Changing a minibinder against CdiI, one design at a time

The target was CdiI from Acinetobacter.

Target sequence: MFGENSSTDGYDELGISLDYDSKDGVIALVFYEPAQVVFKEIDLFKLSASEAYKLMASLDKDIAVDGDGLTSFKFGIGFYEPNYEEEPFLPVEAIIIFIEGYYD

Starting binder: MKRRIELNLREQKSAGRIIIEVKLITEKGKRERPIFLFPPATRPFEDVARLLVRSLRRKGATEEEIEEELRKLREFYEEMLRRRAQ

Predicted structure:
């Protein structure tokens, strides 16, 4: 479904990458420094990976965690920290916001 | 049977770092969770390579796939260092 004809445009000085395909347009946005992302009045880049987990687990029972972050499928939000398993107290480094089915 | 790995490498000069994005697309065309790494641009190749290898192995990459992605990373590093020398 997604990804077959996708491409990525990076606006790296804004800290934004767009992921899209020819059929559905923008299917995901990735944010990183210097971008700012606010969700439910919380500046998500001020959270450690551990804090992001606690926040999202309180709101979403359908989250996935692996070695480089966590994903909330209910809200279409993922948090990336490349050392998450080893150092969950480090700040999140990137946030992805994606449409339903992006990972299917 | 083989998934596709797409490596996107960019230098973010304003932040002094490298953006490493690895897209993982299955043989059926489904997107797997990508890899994102943001090492400082001053970090030696060998250190960044170790991070990339660890991430690729976590996603089940073969040694052949890893070698190919490392070749791309080394080429990027050589070009980046060449530009910095000017």

Every structure and outcome here was computed by a structure prediction model, and none was measured in an experiment.

The first design changed the binder's R to K at position 17, G to E at position 29 and R to K at position 54. R17, on the second strand, had formed a salt bridge with target E33, and G29, on the third, had grazed target G3. In the first helix, R54 had hydrogen bonded to the target's N83 and P82 backbone and paired with its E86. This design came out far behind the start in the prediction, with no reliable placement on the target. Lysine keeps arginine's charge but has less reach and fewer hydrogen bond donors, and replacing glycine restricts the backbone. Either could have contributed.

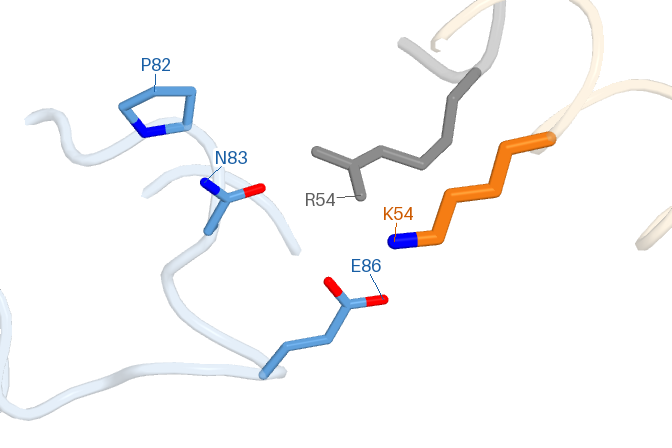
R to K at position 54, overlaid on the earlier pose near target P82, N83 and E86, with the old side chain gray, the new one orange and target residues blue. In every panel, a dashed line is a polar contact in that particular model; the description keeps to bonds found in a majority of the models.

Working again from the start, the next design changed P to V at position 34, F to R at position 38 and S to K at position 55. P34, on the third strand, had rested against target Y103, and the loop residue F38 against target Y32, E93 and A94. S55, in the first helix, had no lasting contact. The prediction put this design ahead, and all three changes were kept. V34 now met target Y80, while R38 lay against target Y32 and formed a salt bridge with target E33. K55 paired with target D68 and hydrogen bonded to the backbone of target P82. Positive side chains plausibly suited these acidic patches, though no single change could be credited.

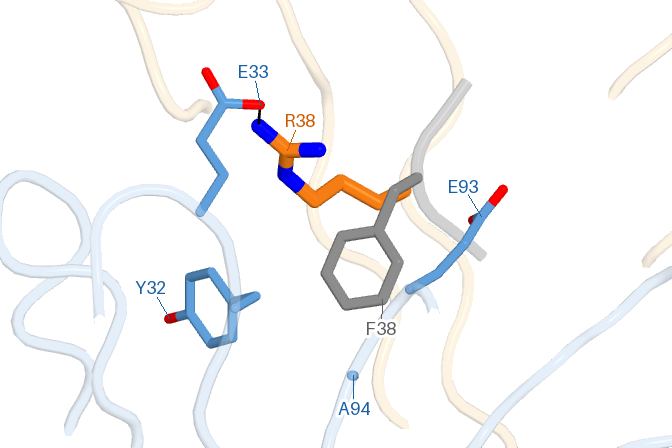
F to R at position 38, with target Y32, E33, E93 and A94.

A single change followed, K to P at position 13, in a loop where the lysine had only brushed target E13. It came out behind the best design so far. Proline brushed the same residue, but binder N8 lost its packing on target T8, and binder R33 lost contact with target G69 and F79. A stiffer loop may have shifted the neighboring strands.

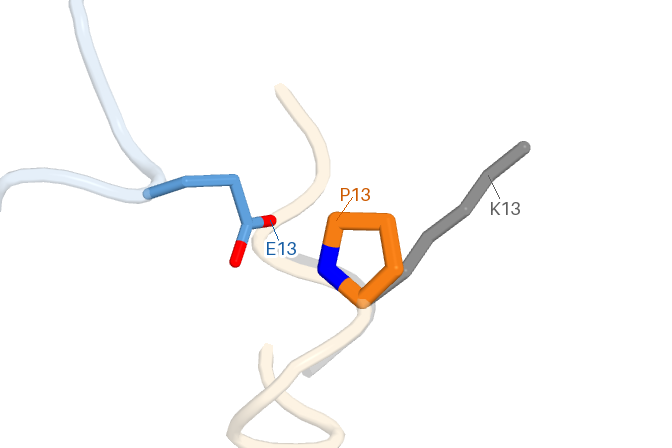
K to P at position 13, beside target E13.

Next came Q to L at position 12, K to Y at position 23 and R to K at position 33, one on each strand. Q12 had hydrogen bonded to the target backbone at D12 and E33 and lain against target D12 and Y32. K23 had hydrogen bonded to target T8 and touched target D19. R33 had been anchored by a salt bridge to the target's D66, hydrogen bonds to its T71 and F79 backbone, and packing against its G69, L70 and Y80. The design fell behind in the prediction. No dependable pose emerged, perhaps because leucine could not make glutamine's hydrogen bonds or lysine could not reproduce arginine's network.

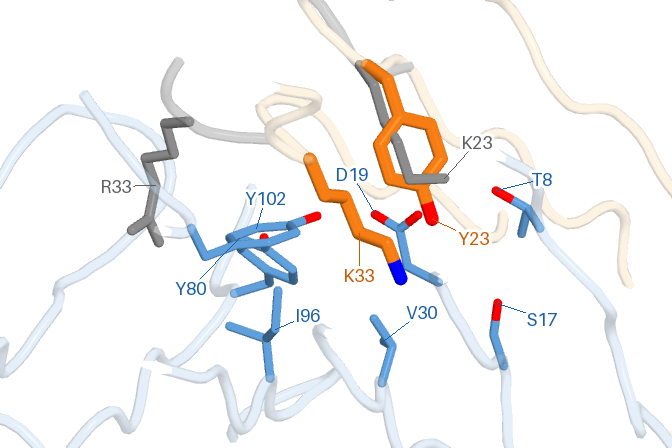
R to K at position 33 and K to Y at position 23, overlaid on the earlier pose with target T8, D19, Y80, I96 and Y102.

Another design combined N to L at position 8, E to H at position 32 and R to L at position 33. N8, on the first strand, had packed against target T8, E32 had skimmed target Y103, and R33 had held its network around target D66. This one came out far behind, and the model could not place it with confidence. Losing the arginine's polar contacts was a possible cause, but this design alone could not separate the changes.

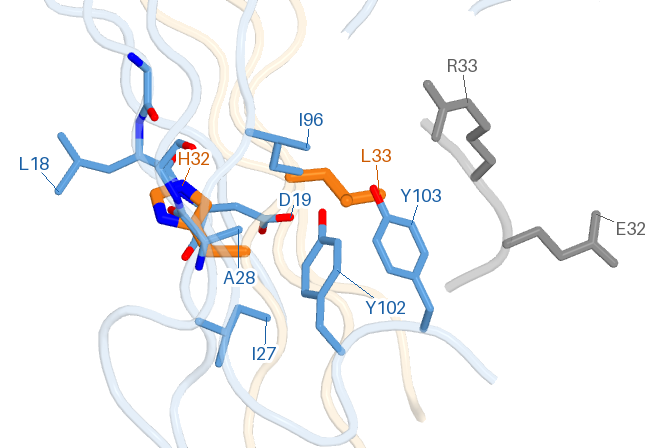
R to L at position 33 and E to H at position 32, overlaid on the earlier pose with target residues including D19, I96, Y102 and Y103.

L to R at position 51 was then tried alone, at a site in the first helix with no consistent target contact. The prediction left it far behind the best design so far, without a trustworthy pose. The interface contacts did not explain this, though the leucine may have helped support the binder's own fold.

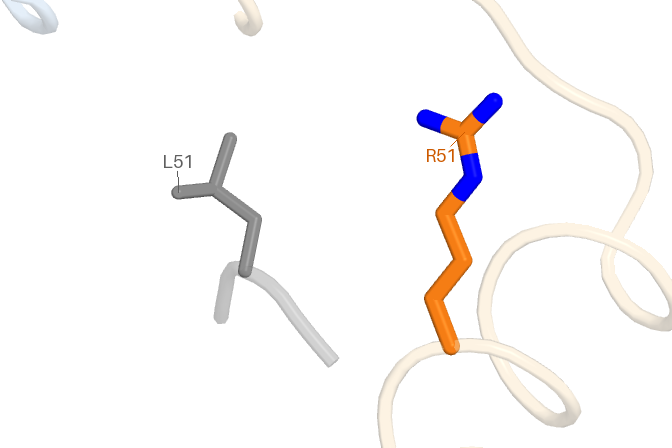
L to R at position 51, overlaid on the earlier pose, with no target residue close enough to draw.

The following design changed E to D at position 6, K to R at position 23 and F to Y at position 36. E6, on the first strand, had hydrogen bonded to target S6, and K23 had met target T8 and D19. F36, on the third strand, had nestled among target V30, Y32, Y80 and A94. These changes put the design far behind, and its placement became uncertain. A hydroxyl may have been costly in that largely hydrophobic patch, or the altered reach at positions 6 and 23 may have disrupted hydrogen bonds.

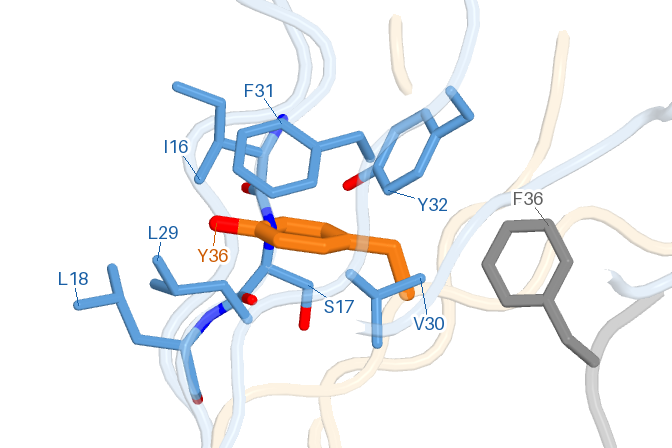
F to Y at position 36, overlaid on the earlier pose with target residues including L29, V30, F31 and Y32.

Then came R to H at position 33 by itself, replacing the arginine that had reached target D66, T71, F79 and Y80. It came out far behind, with no convincing pose. Histidine is shorter and mostly neutral, so it probably could not keep the salt bridge and offered little in exchange.

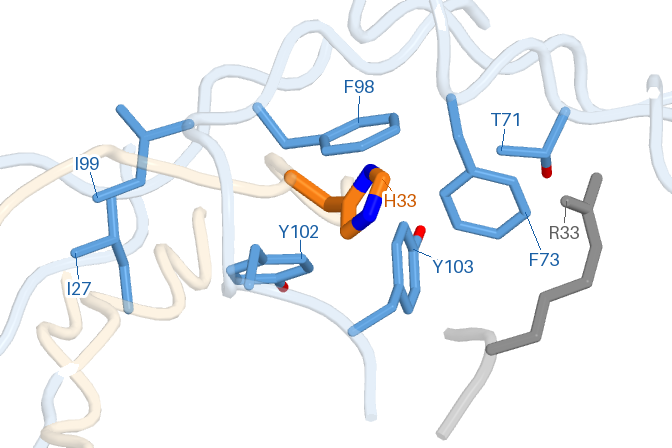
R to H at position 33, overlaid on the earlier pose with target residues including T71, F73, Y102 and Y103.

The next change was I to N at position 25, on the second strand, where isoleucine had made only glancing contact with target S6. In the prediction the design landed far behind and could not be reliably positioned. So small a contact hardly accounted for that. Isoleucine favors strands much more than asparagine does, so the binder's sheet may have suffered.

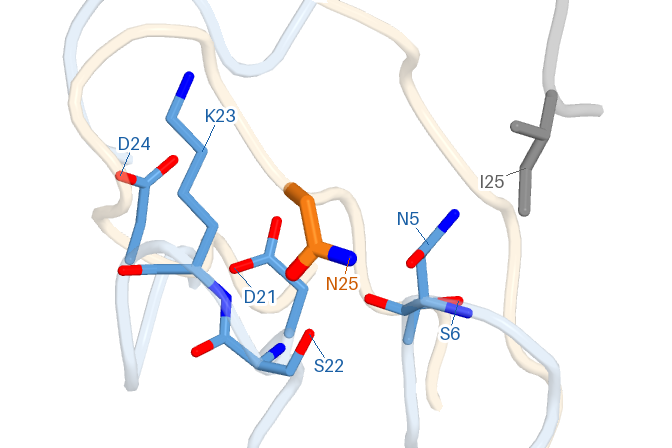
I to N at position 25, overlaid on the earlier pose with target residues including N5, S6, D21 and D24.

A further design brought together K to Y at position 23, E to H at position 32 and R to L at position 33. K23 had contacted target T8 and D19, E32 had just reached target Y103, and R33 had been tied to target D66 and its surroundings. The combination came out ahead and became the best design so far. Y23 kept the hydrogen bond to target T8 and packed against target T8 and D19. H32 settled against target Y102 and Y103. L33 packed against target Y80 and I96, and its backbone hydrogen bonded to target Y102. Nearby, binder R31 gained contacts with target S6, S7 and T8. Aromatic and hydrophobic packing seemed to have replaced the arginine's polar network. Each change had appeared in a design that fell behind, so their value evidently depended on the accompanying residues.

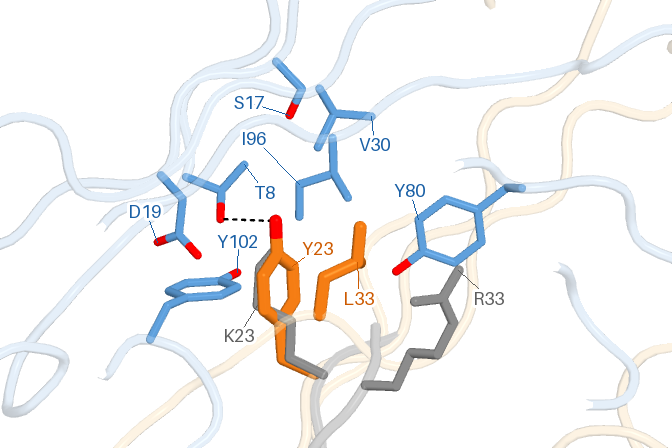
R to L at position 33 and K to Y at position 23, with the old binder overlaid on the new pose beside target T8, D19, Y80, I96 and Y102.

On that background, F to W at position 36 enlarged the ring that sat among target V30, Y32, Y80 and A94. The prediction had the two designs about level, so phenylalanine stayed. Tryptophan kept those neighbors and also reached target E93. Elsewhere, gains such as binder L37 against target P82 came with losses such as the hydrogen bond from binder R54 to target N83. The patch apparently had room for a larger ring without rewarding it.

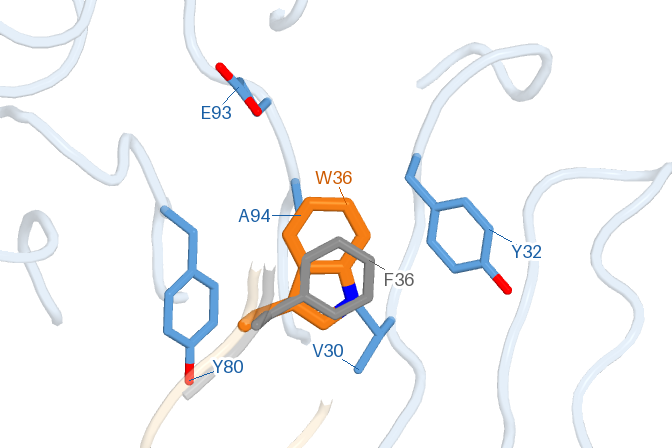
F to W at position 36, among target V30, Y32, Y80, E93 and A94.

The next design changed K to R at position 13, I to Y at position 19 and R to Y at position 58. K13 had grazed target E13, and I19, on the second strand, had leaned on target Y32. R58, in the first helix, had lightly touched target G67 and E85. It came out behind. R13 found no lasting partner, Y19 packed against target D12 and Y32, and Y58 met target D66. However, binder Q12 lost its hydrogen bond to the backbone of target E33, and binder L33 slipped off target I96. The bulky rings may have displaced more useful contacts than they added.

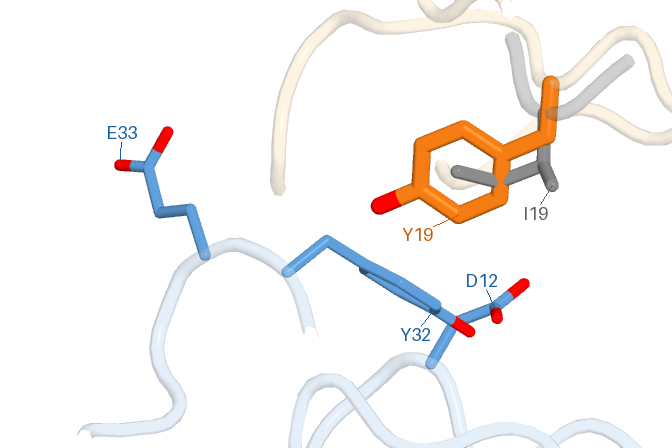
I to Y at position 19, with target D12, Y32 and E33.

N to L at position 8 was then tried alone, where the asparagine by now scarcely reached target T8. This design came out ahead, and the leucine was carried forward. L8 packed against target T8, probably suiting threonine's methyl group, and binder L37 gained contact with target P82. The design differed only at position 23 from the earlier one with L8, H32 and L33 that had fallen far behind. In this background, then, tyrosine in place of lysine made a large predicted difference.

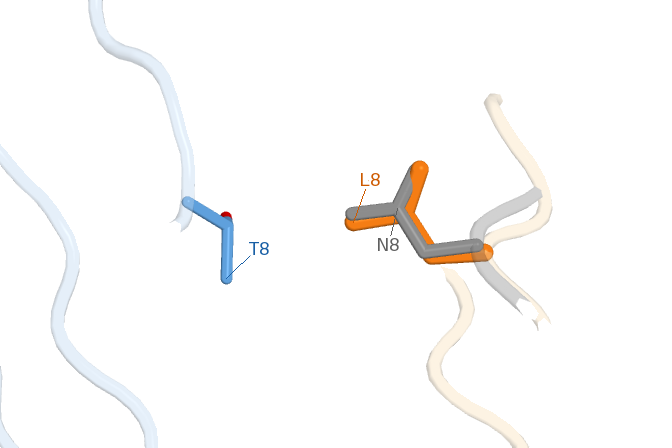
N to L at position 8, beside target T8.

After that came V to Y at position 34, L to R at position 51 and K to R at position 59. V34 had made light contact with target D68 and Y80, as had L51 with target P82 and N83. K59, in the first helix, had formed salt bridges with target D66 and D68. The prediction placed the design far behind. Y34 packed against target D68 and Y80, R51 only brushed target N83, and R59 kept just the bridge to target D68. Binder Y23 also lost its packing on target T8. R51 was a reasonable suspect, having done poorly alone, but the tyrosine could also have crowded the interface.

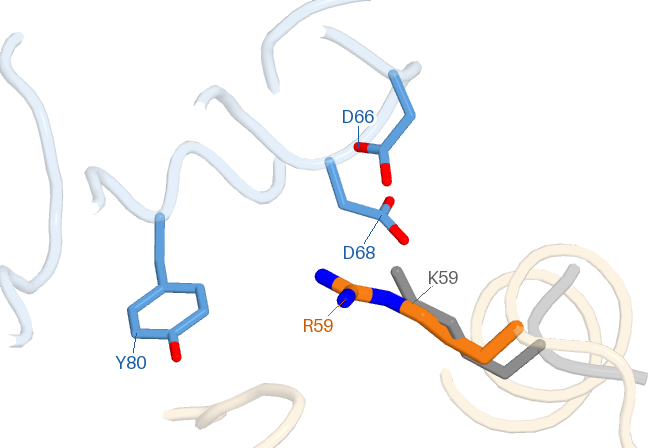
K to R at position 59, with target D66, D68 and Y80.

Another design changed K to P at position 13, E to R at position 21 and K to R at position 59. K13 had no regular partner at this stage, E21 on the second strand had hydrogen bonded to target S17, and K59 had bridged target D66 and D68. It came out about even with the best design so far and was not kept. P13 grazed target E13, and R59 preserved the salt bridges. R21 paired with target D12 and hydrogen bonded to target Y32, while binder R10 lost its own bond to that tyrosine, suggesting an exchange with little net gain. The proline's earlier cost was either absent or offset here.

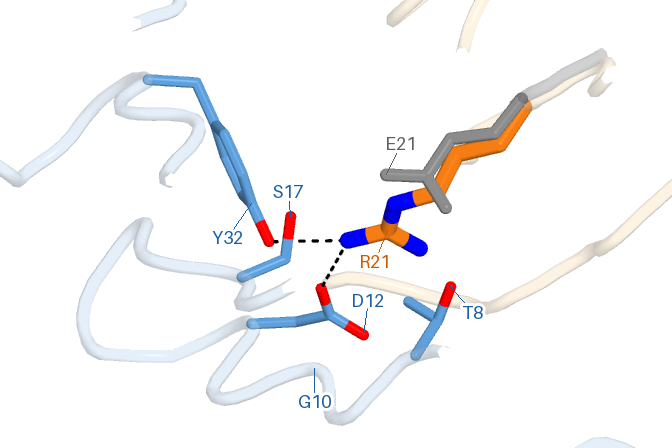
E to R at position 21, with target T8, G10, D12, S17 and Y32.

V to Y at position 34 and K to R at position 59 were also combined with F to Y at position 45. V34 had sat at the edge of target D68 and Y80, K59 had paired with target D66 and D68, and F45, in the first helix, had no persistent target contact. The design came out far behind in the prediction. Its pose shifted, with Y34 against target D68, R59 bridging only target D66, and Y45 still without a partner. Binder L8 and R10 lost their packing on target T8 and G10, respectively. Both designs with Y34 did poorly, which suggested the ring was too large there, although it was never tested alone.

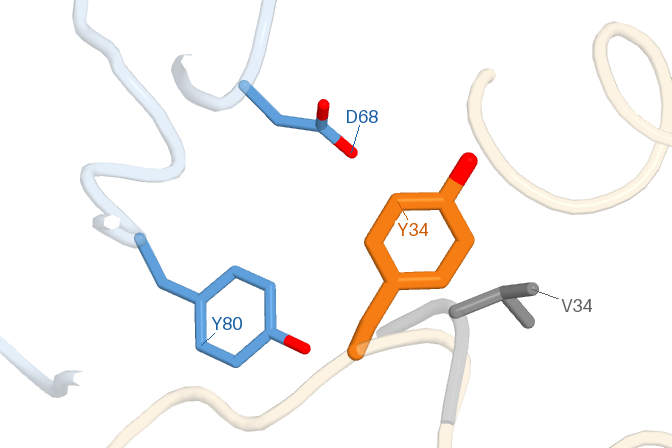
V to Y at position 34, with target D68 and Y80.

The best design overall was the one made by changing N to L at position 8 alone. It differed from the start by L8, Y23, H32, L33, V34, R38 and K55, and came out far ahead of it, with a confidently predicted interface.

Final binder: MKRRIELLLREQKSAGRIIIEVYLITEKGKRHLVIFLRPPATRPFEDVARLLVRKLRRKGATEEEIEEELRKLREFYEEMLRRRAQ

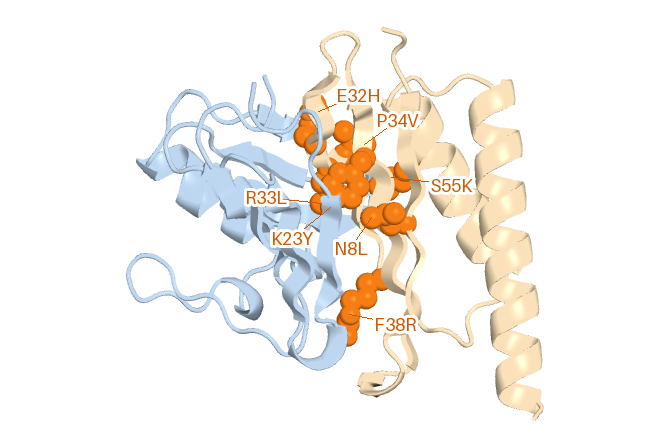
The whole final complex, with the target pale blue, the binder pale orange and side chains that differ from the start shown as orange spheres.

Against this target, the predictions favored a hydrophobic center on the binder's third strand: phenylalanine or tryptophan at 36 against target V30, Y32, Y80 and A94, leucine at 33 against target Y80 and I96, and leucine at 37 against target P82. Leucine at 33 was favored together with histidine at 32, beside target Y102 and Y103, and only when tyrosine at 23 covered target T8 and D19. Leucine at 8 added packing on the same threonine. Around that center, the favored design met acidic residues with positive ones: binder R10 with target D12, binder R38 with target E33, and binder K55, R58 and K59 with the target's D66, D68 and E85. Binder Q12, R31 and R54 supplied hydrogen bonds.

The predictions went against histidine at 33, asparagine at 25, arginine at 51, proline at 13 as a lone change and, less certainly, tyrosine at 34. They favored keeping the hydrophobic residues at binder positions 25 and 51, even though those hardly touched the target.